The target is an acetyltransferase from Alphaproteobacteria.

Target sequence: MIMKFVLRNGNLNDIGALAACHFKCFVDAHQDILPQPLLDDFQLPQALKHWRSEFVAQAEDEDRGIFVLEAENNRIIGFANCGAAQAKSSNSLGQGEIFSLFVEADYQGFGLGKALMLAASRWLICRGLFSGGMWVVEDNGIGRRFCEDLGARNVARRRVTNKGYQITKIGLSWADFSEVAQLECEVPQWGTN

Starting minibinder sequence: SEEELKKMLLKLLKEMDPEELINFLSSVAEIAERNKDEEKFLEQLESIIEAYEFVLKKKRKRK

Here is the predicted structure of the unmutated complex.
């Protein structure tokens, strides 16, 4: 079966489907590495609140890149969210940051995560945010390998305490997002856009 | 189809604990408020139902 995919900018009409995708992906990626109480903190209402806030920030002329992947039936099966890096100089990965990037498990292995990263990297470069990266939970081996295979380097660690649990995140950084933006990306088939 | 969606929804409602049900219902209420077009509402509702079905299956397997 040949699958058709669309990569496009996200918008306010996507909030419900995007939140649903985020909820699924967060649980799938972290179910074996985060304690249950922390998994329980990220439910669908929290995902909805998150995306409402992100689209408000985008509308208020803040630099936010929001990209969605659609499979056939116009279902959102992946996304990326990026912008200017968080304002803590000791924990900064550079100028730009990919805040989240997910592809549903059934759609992994088709180059879709790389396509999202390319889109985010190009967007960041267009905004003058040439260096940066993303924070990944230390025990998230898949996420770490994904970034490293695209050329990211481990440059930082931070510990976050939540409900008495300490979670370690690593900072994966590119000195120049052009390292990603210039990569070739093969996706089996793009739909019309 | 709409009938298939109703069957999936009824199954989920039987499996949810009270906190999960409140989270689900509040999410449905928000998408209903945002989507006055019935077709768009049903599309988003389907996404939400599928997400909970996935998450609840993962939760059961971990126990």

All structures and outcomes here are computed, with binding judged from how the interface looks in each predicted complex, and nothing has been measured.

The first variant makes one swap in the binder, K14→E, and predicted binding is essentially unchanged. Position 14 lies in helix 1, where neither lysine nor glutamate keeps up any contact with the target, which probably explains why reversing the charge matters so little. The starting design remains the incumbent, the best design so far and the base for each new variant.

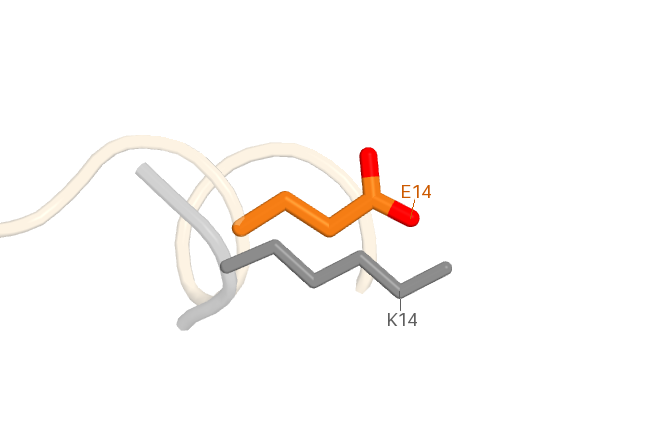
K14→E, with the old side chain in gray and the new one in orange; target residues, blue in the close-ups, are too distant to appear here. The close-ups each come from a single predicted structure, whose polar contacts are dashed; the discussion ignores those that don't recur across predictions.

With N23→W, I31→N and R62→T, predicted binding is far weaker. In the incumbent, N23 on helix 2 rests against target P45, and I31 grazes target G16. R62, at the end of helix 3, hydrogen-bonds to target Q36 and the backbone of Q31. Tryptophan adds much bulk, and threonine lacks arginine's reach, but the variant cannot be placed reliably on the target, so these are only possible causes.

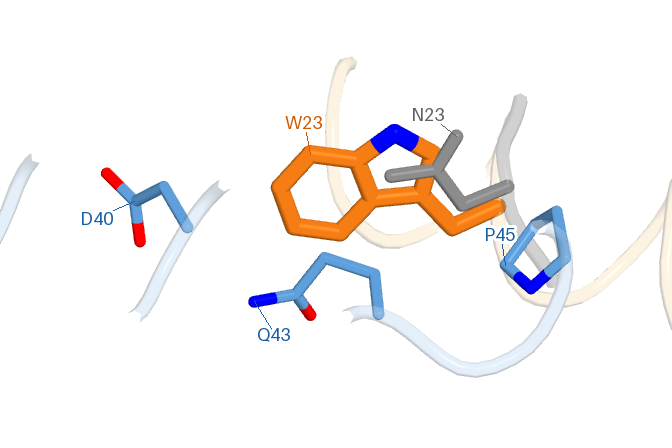
N23→W beside target D40, Q43 and P45.

The swaps R34→K, E50→Q and F54→K put the design far behind in the prediction. Binder R34 lies against the like-charged target R52, E50 forms a salt bridge with target R75, and F54 covers target K24 and D28. Glutamine gives up the charge needed for a salt bridge, while lysine at 54 would bring a positive charge toward target K24. Either might hurt, though no dependable complex emerges to show it.

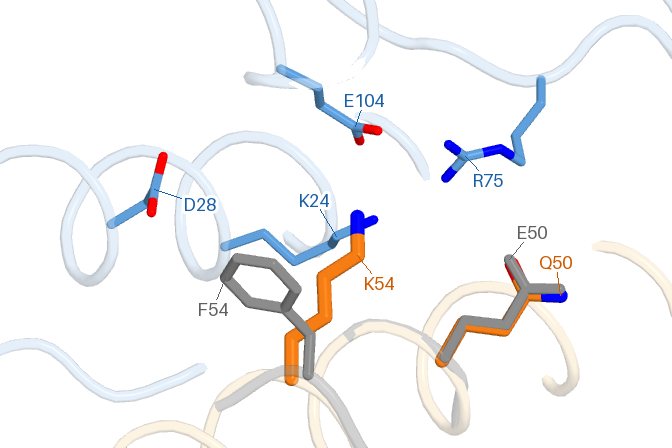
F54→K and E50→Q, overlaid on the earlier design's pose, with target K24, D28, R75 and E104.

Combining E3→D, K7→Q and E50→D makes predicted binding stronger. Positions 3 and 7 in helix 1 have no lasting target contact before or after. On helix 3, the shorter D50 keeps the salt bridge to target R75 and adds one to K24, although it also sits near the target's negative E104. An acid between basic residues is a plausible source of the gain, but it is not tested alone. All three swaps pass into the new incumbent.

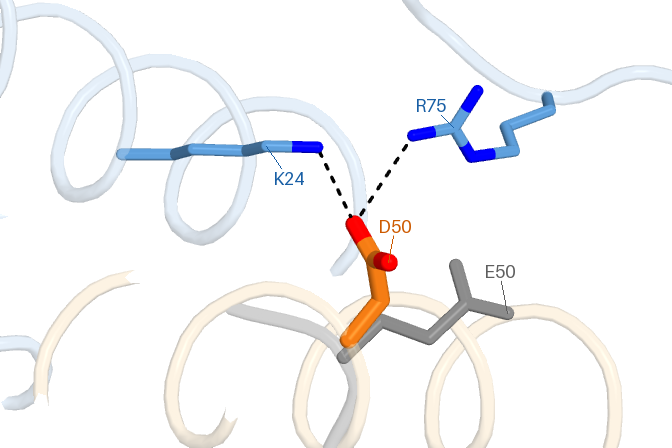
E50→D with target K24 and R75.

Next come Q44→H, I48→Y and F54→H, all in helix 3, and the calculation favors them. Where I48 met only target L44, Y48 spreads across G16, A20 and L44 and hydrogen-bonds to the G16 backbone. Glycine and alanine leave room on a helix surface, which may suit a large ring with a polar tip. H54 still lies against target K24 and D28 and now hydrogen-bonds to D28, as phenylalanine could not. H44 stays against target G16 but gives up glutamine's hydrogen bonds to the backbone of N13 and G16.

Helix 2 also gains contacts: N23 with target Q43, S27 with target P45, and R34 with target I15. Meanwhile D50 loses its salt bridges and its closeness to target E104, so those bridges appear dispensable. This variant becomes the incumbent, with all three swaps.

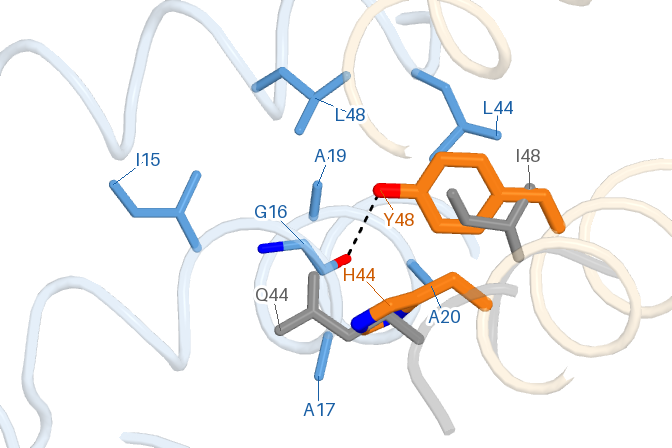
I48→Y and Q44→H among target I15, G16, A17, A19, A20, L44 and L48.

A variant carrying S26→Y, Y48→T and V55→L is strongly disfavored by the calculation. Threonine is too short to span the surface that Y48 covers from target G16 to L44. Leucine changes the shape of the side chain that meets target F23 and V27, and tyrosine adds bulk where S26 only brushes target P45. The binder's placement becomes uncertain, and the blame cannot be divided.

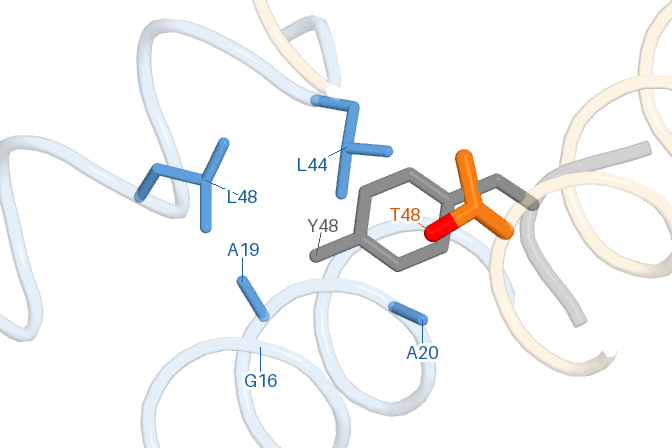
Y48→T with target G16, A19, A20, L44 and L48.

Predicted binding is much weaker with E30→D, A51→H and Y52→R. In the incumbent, E30 touches target L48 and forms a salt bridge with R52. A51 fits against target F23 and K24, while Y52 lies on target F23 and L44 and hydrogen-bonds to Q43. Histidine may crowd the space that alanine fills, and arginine would put a charge on a hydrophobic patch. These are inferences from the incumbent, since the variant yields no trustworthy arrangement.

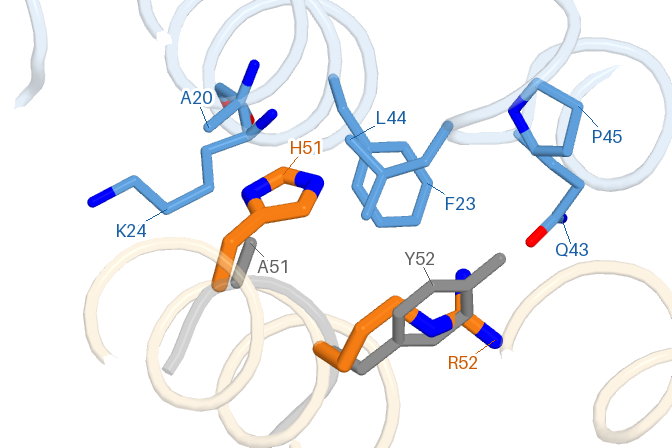
Y52→R and A51→H, superimposed on the earlier design's pose, with target A20, F23, K24, Q43, L44 and P45.

The set E30→D, S47→I and R62→M comes out behind in the prediction. D30 keeps the salt bridge to target R52 and the contact with L48, but no longer lies snugly along R52. I47 only skims target A17 and A20, adding little to serine's faint touch on A20. M62 still meets target Q31, but cannot replace arginine's hydrogen bonds to Q36 and the backbone of Q31 and L34, a likely cost. Elsewhere, binder S27, R34 and A51 part from target P45, I15 and F23, respectively.

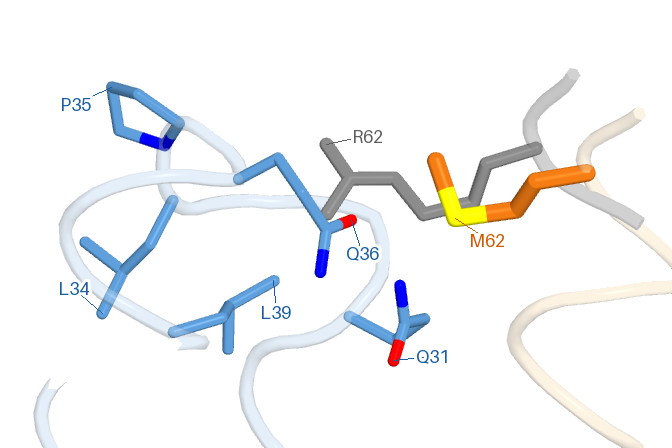
R62→M beside target Q31, L34, P35, Q36 and L39.

For S27→W, Y52→W and K59→N, the prediction is far weaker binding. The small S27 sits close against target L44 and P45, where tryptophan may not fit. Tryptophan at 52 remains aromatic but lacks the hydroxyl of the tyrosine that hydrogen-bonds to target Q43. K59 lies along target Q36 and pairs with D40, a salt bridge that asparagine cannot make. No reliable complex is obtained to separate these effects.

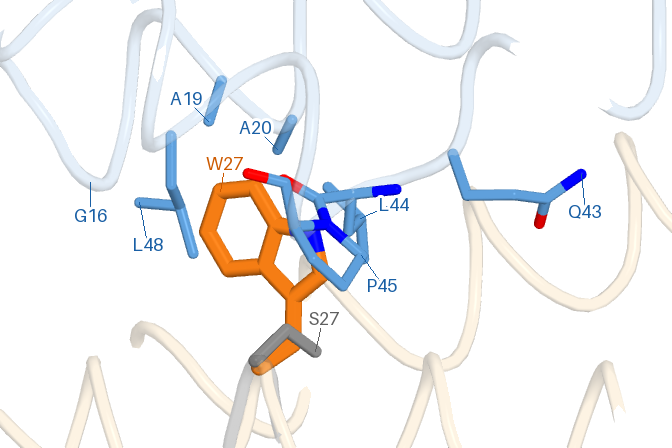
S27→W, laid onto the earlier design's pose, with target G16, A19, A20, Q43, L44, P45 and L48.

Three swaps in helix 2, N23→S, S26→F and E30→D, leave the design well behind in the prediction. S23 still meets target Q43 and P45, and F26 touches P45 as lightly as serine did. D30 again holds the salt bridge while losing the close fit along target R52. Binder S27 and R34 lose target P45 and I15, although D50 regains target K24 and K58 reaches target V27. Helix 2 may be seated less well, but such modest changes do not fully explain so large a drop.

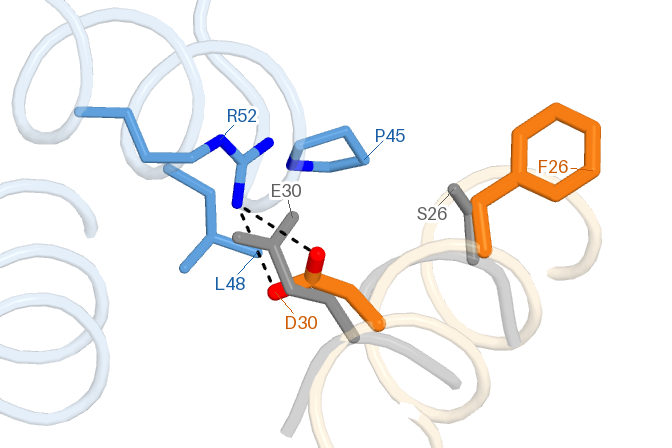
E30→D and S26→F with target P45, L48 and R52.

The calculation heavily disfavors E30→D together with S47→G and Y48→K. Lysine trades the ring lying over target G16, A20 and L44 for a flexible, charged chain. Glycine removes serine's slight contact with target A20 and tends to destabilize a helix. Both are reasonable suspects, as is the shortened acid at 30, but the binder finds no well-defined position from which to judge.

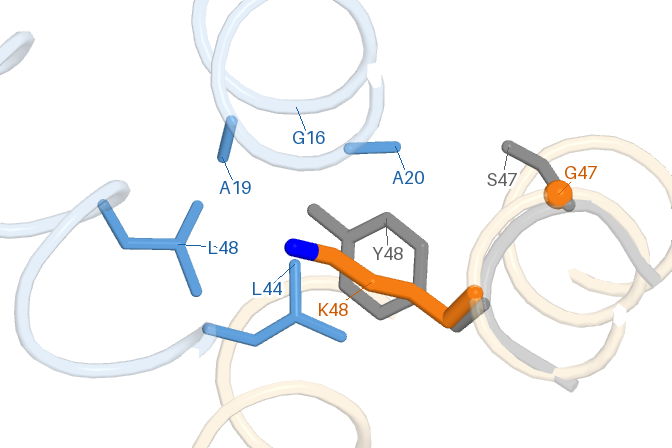
Y48→K and S47→G, overlaid on the earlier design's pose, with target G16, A19, A20, L44 and L48.

With H44→K, H54→Q and V55→I, predicted binding is again much weaker. The incumbent has H44 against target G16, H54 against target K24 and D28, and V55 against target F23 and V27. Glutamine can hydrogen-bond but has no ring, and isoleucine's extra carbon may be too much for a close fit. The modelled complex is unreliable, so neither idea is confirmed, and the effect of a charge at 44 stays unknown.

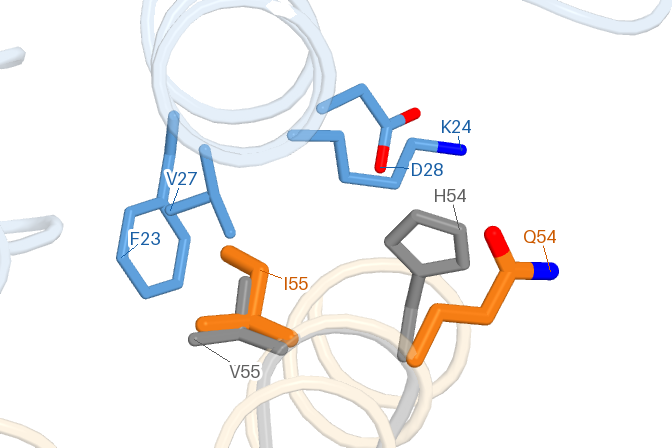
V55→I and H54→Q, superimposed on the earlier design's pose, with target F23, K24, V27 and D28.

K14→E is tried on the current incumbent, and the prediction stays about level. As before, neither side chain makes a steady contact with the target, so the result fits a position outside the interface. The incumbent keeps K14.

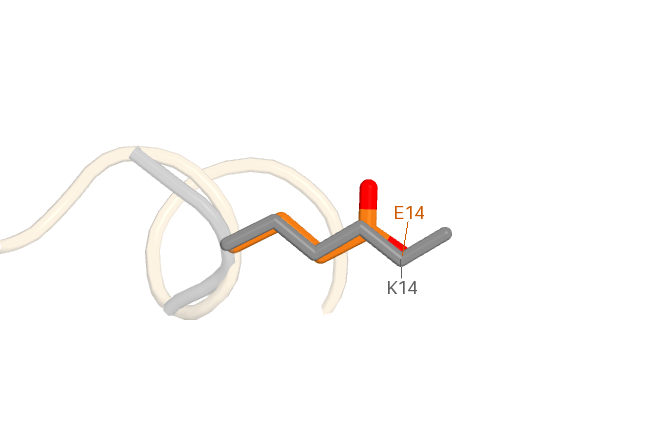
K14→E, with no target residue near enough to be drawn.

The variant with N23→K, R34→Q and H44→N falls far behind in the prediction. K23 loses target Q43 and only grazes P45. Q34 removes the like-charge pairing with target R52, but replaces arginine's close contact with I15 and R52 by glancing touches on those residues, L12 and N13. N44 meets target A17 instead of G16.

Binder Y48 also loses its hydrogen bond to the target G16 backbone, and S27 and A51 lose target P45 and F23, while D50 recovers its bridge to target K24. Whatever is gained in charge seems outweighed by a looser fit.

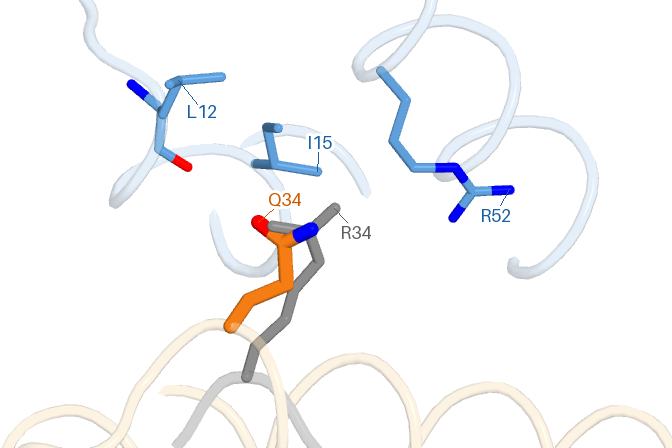
R34→Q with target L12, I15 and R52.

The single swap S47→L gives stronger predicted binding. Serine on helix 3 only brushed target A20, whereas leucine settles against target A17. Leucine suits a helix and offers a nonpolar surface to alanine's methyl group. Shape probably matters too, since isoleucine, tried earlier alongside other swaps, made only faint contact here. L47 joins the incumbent.

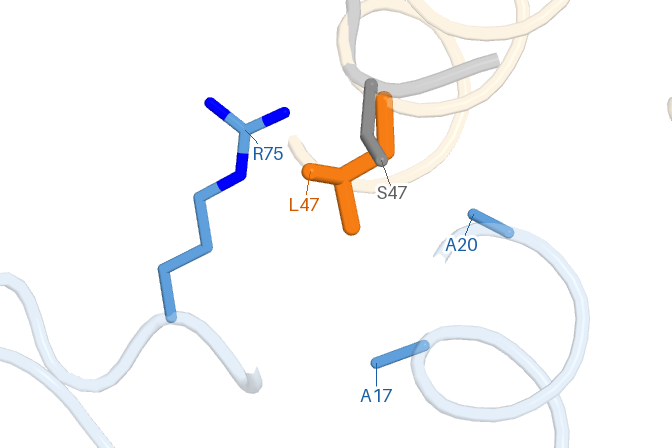
S47→L with target A17, A20 and R75.

Y48→M, also made alone, is strongly disfavored by the calculation. Methionine keeps the contact with target L44 but loses G16, A20 and the backbone hydrogen bond. Although binder A51 gains target A20, it loses F23, and binder S27 and R34 lose target P45 and I15. This isolates the value of tyrosine. Hydrophobicity alone appears insufficient, and the ring and its hydroxyl may help seat both contacting helices.

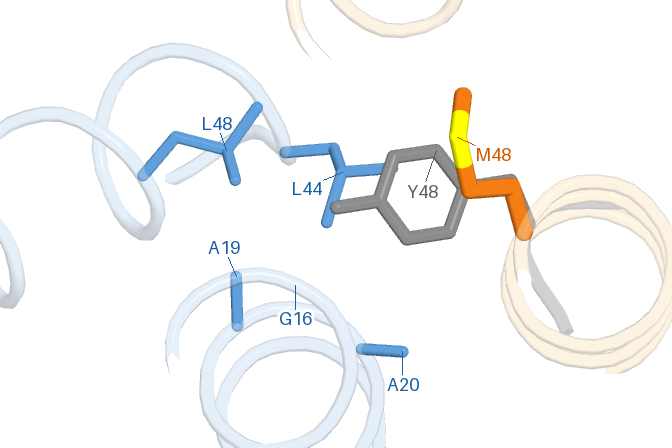
Y48→M among target G16, A19, A20, L44 and L48.

Under K14→E, S26→K and L47→A, predicted binding is far weaker. E14 remains out of contact, and K26 touches target P45 no more firmly than serine did. A47 gives up target A17 and only skims A20, while binder S27 and R34 again lose target P45 and I15. Since K14→E was neutral alone and leucine helped alone, shortening position 47 is a likely contributor, though K26 may share the blame.

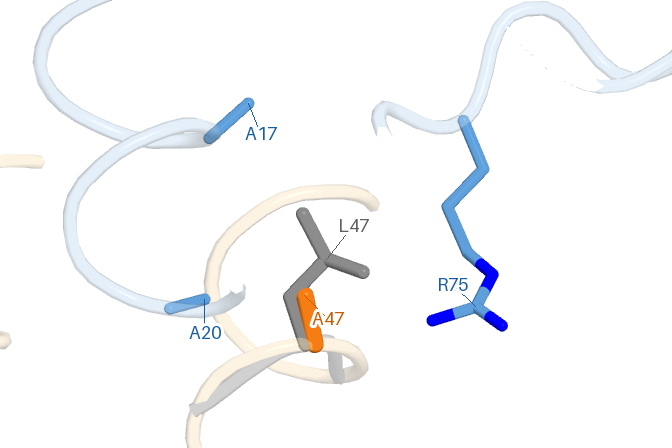
L47→A with target A17, A20 and R75.

Together, L47→M, Y48→T and A51→R come out far behind in the prediction. These swaps alter neighboring helix 3 positions that face target G16, A17, A20, F23, K24 and L44. Threonine removes the tyrosine ring, and arginine puts a long, positive chain where alanine sat beside target K24. The binder cannot be positioned with confidence, so little can be said about methionine at 47.

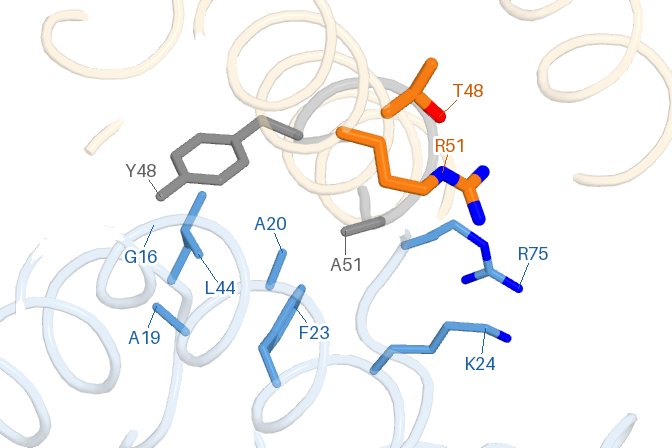
Y48→T and A51→R with target G16, A19, A20, F23, K24, L44 and R75.

The best design overall is the incumbent carrying E3→D, K7→Q, Q44→H, S47→L, I48→Y, E50→D and F54→H. Its predicted binding is far stronger than that of the starting design, and its interface is modelled with confidence.

Final sequence: SEDELKQMLLKLLKEMDPEELINFLSSVAEIAERNKDEEKFLEHLELYIDAYEHVLKKKRKRK

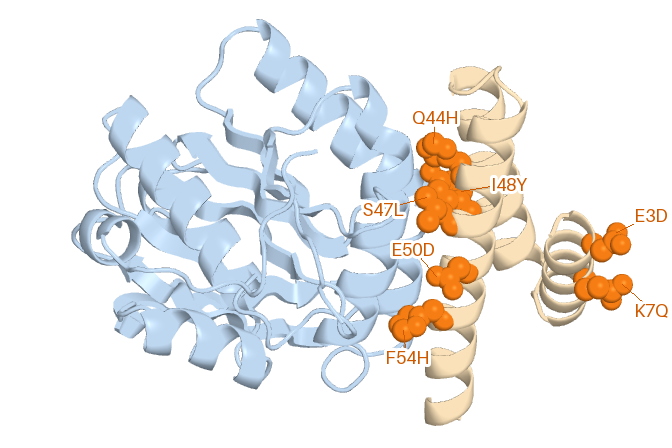
The whole final complex, with the target in pale blue, the binder in pale orange and the side chains that differ from the start as orange spheres.

Against this target, the predictions favor an interface carried by binder helix 3 and supported by helix 2, with helix 1 making no steady contact. The clearest preferences, each backed by a single swap, are tyrosine at 48, covering target G16, A20 and L44 and bonding to the G16 backbone, and leucine at 47 against target A17.

The other preferences rest on contacts and combined swaps. Around target F23, the favored design has a small A51, an aromatic Y52 and a compact, nonpolar V55, with H44 farther along against target G16. Polar partners follow the target's charges and backbone: D50 for target K24, H54 and K58 for target D28, K59 for target D40, and the long R62 for target Q36 and the backbone of Q31 and L34. On helix 2, the small polar N23 and S27 meet the stretch from target Q43 to P45, E30 reaches along target R52, and R34 rests on target I15.

The calculation disfavors losing the tyrosine at 48 and, less certainly, shortening 30 or 47, adding bulk at 23, 26, 27, 51 or 55, placing a positive charge at 51, 52 or 54, and removing the hydrogen bonds of 62. An added salt bridge does not appear to make up for a looser fit on the target's helices.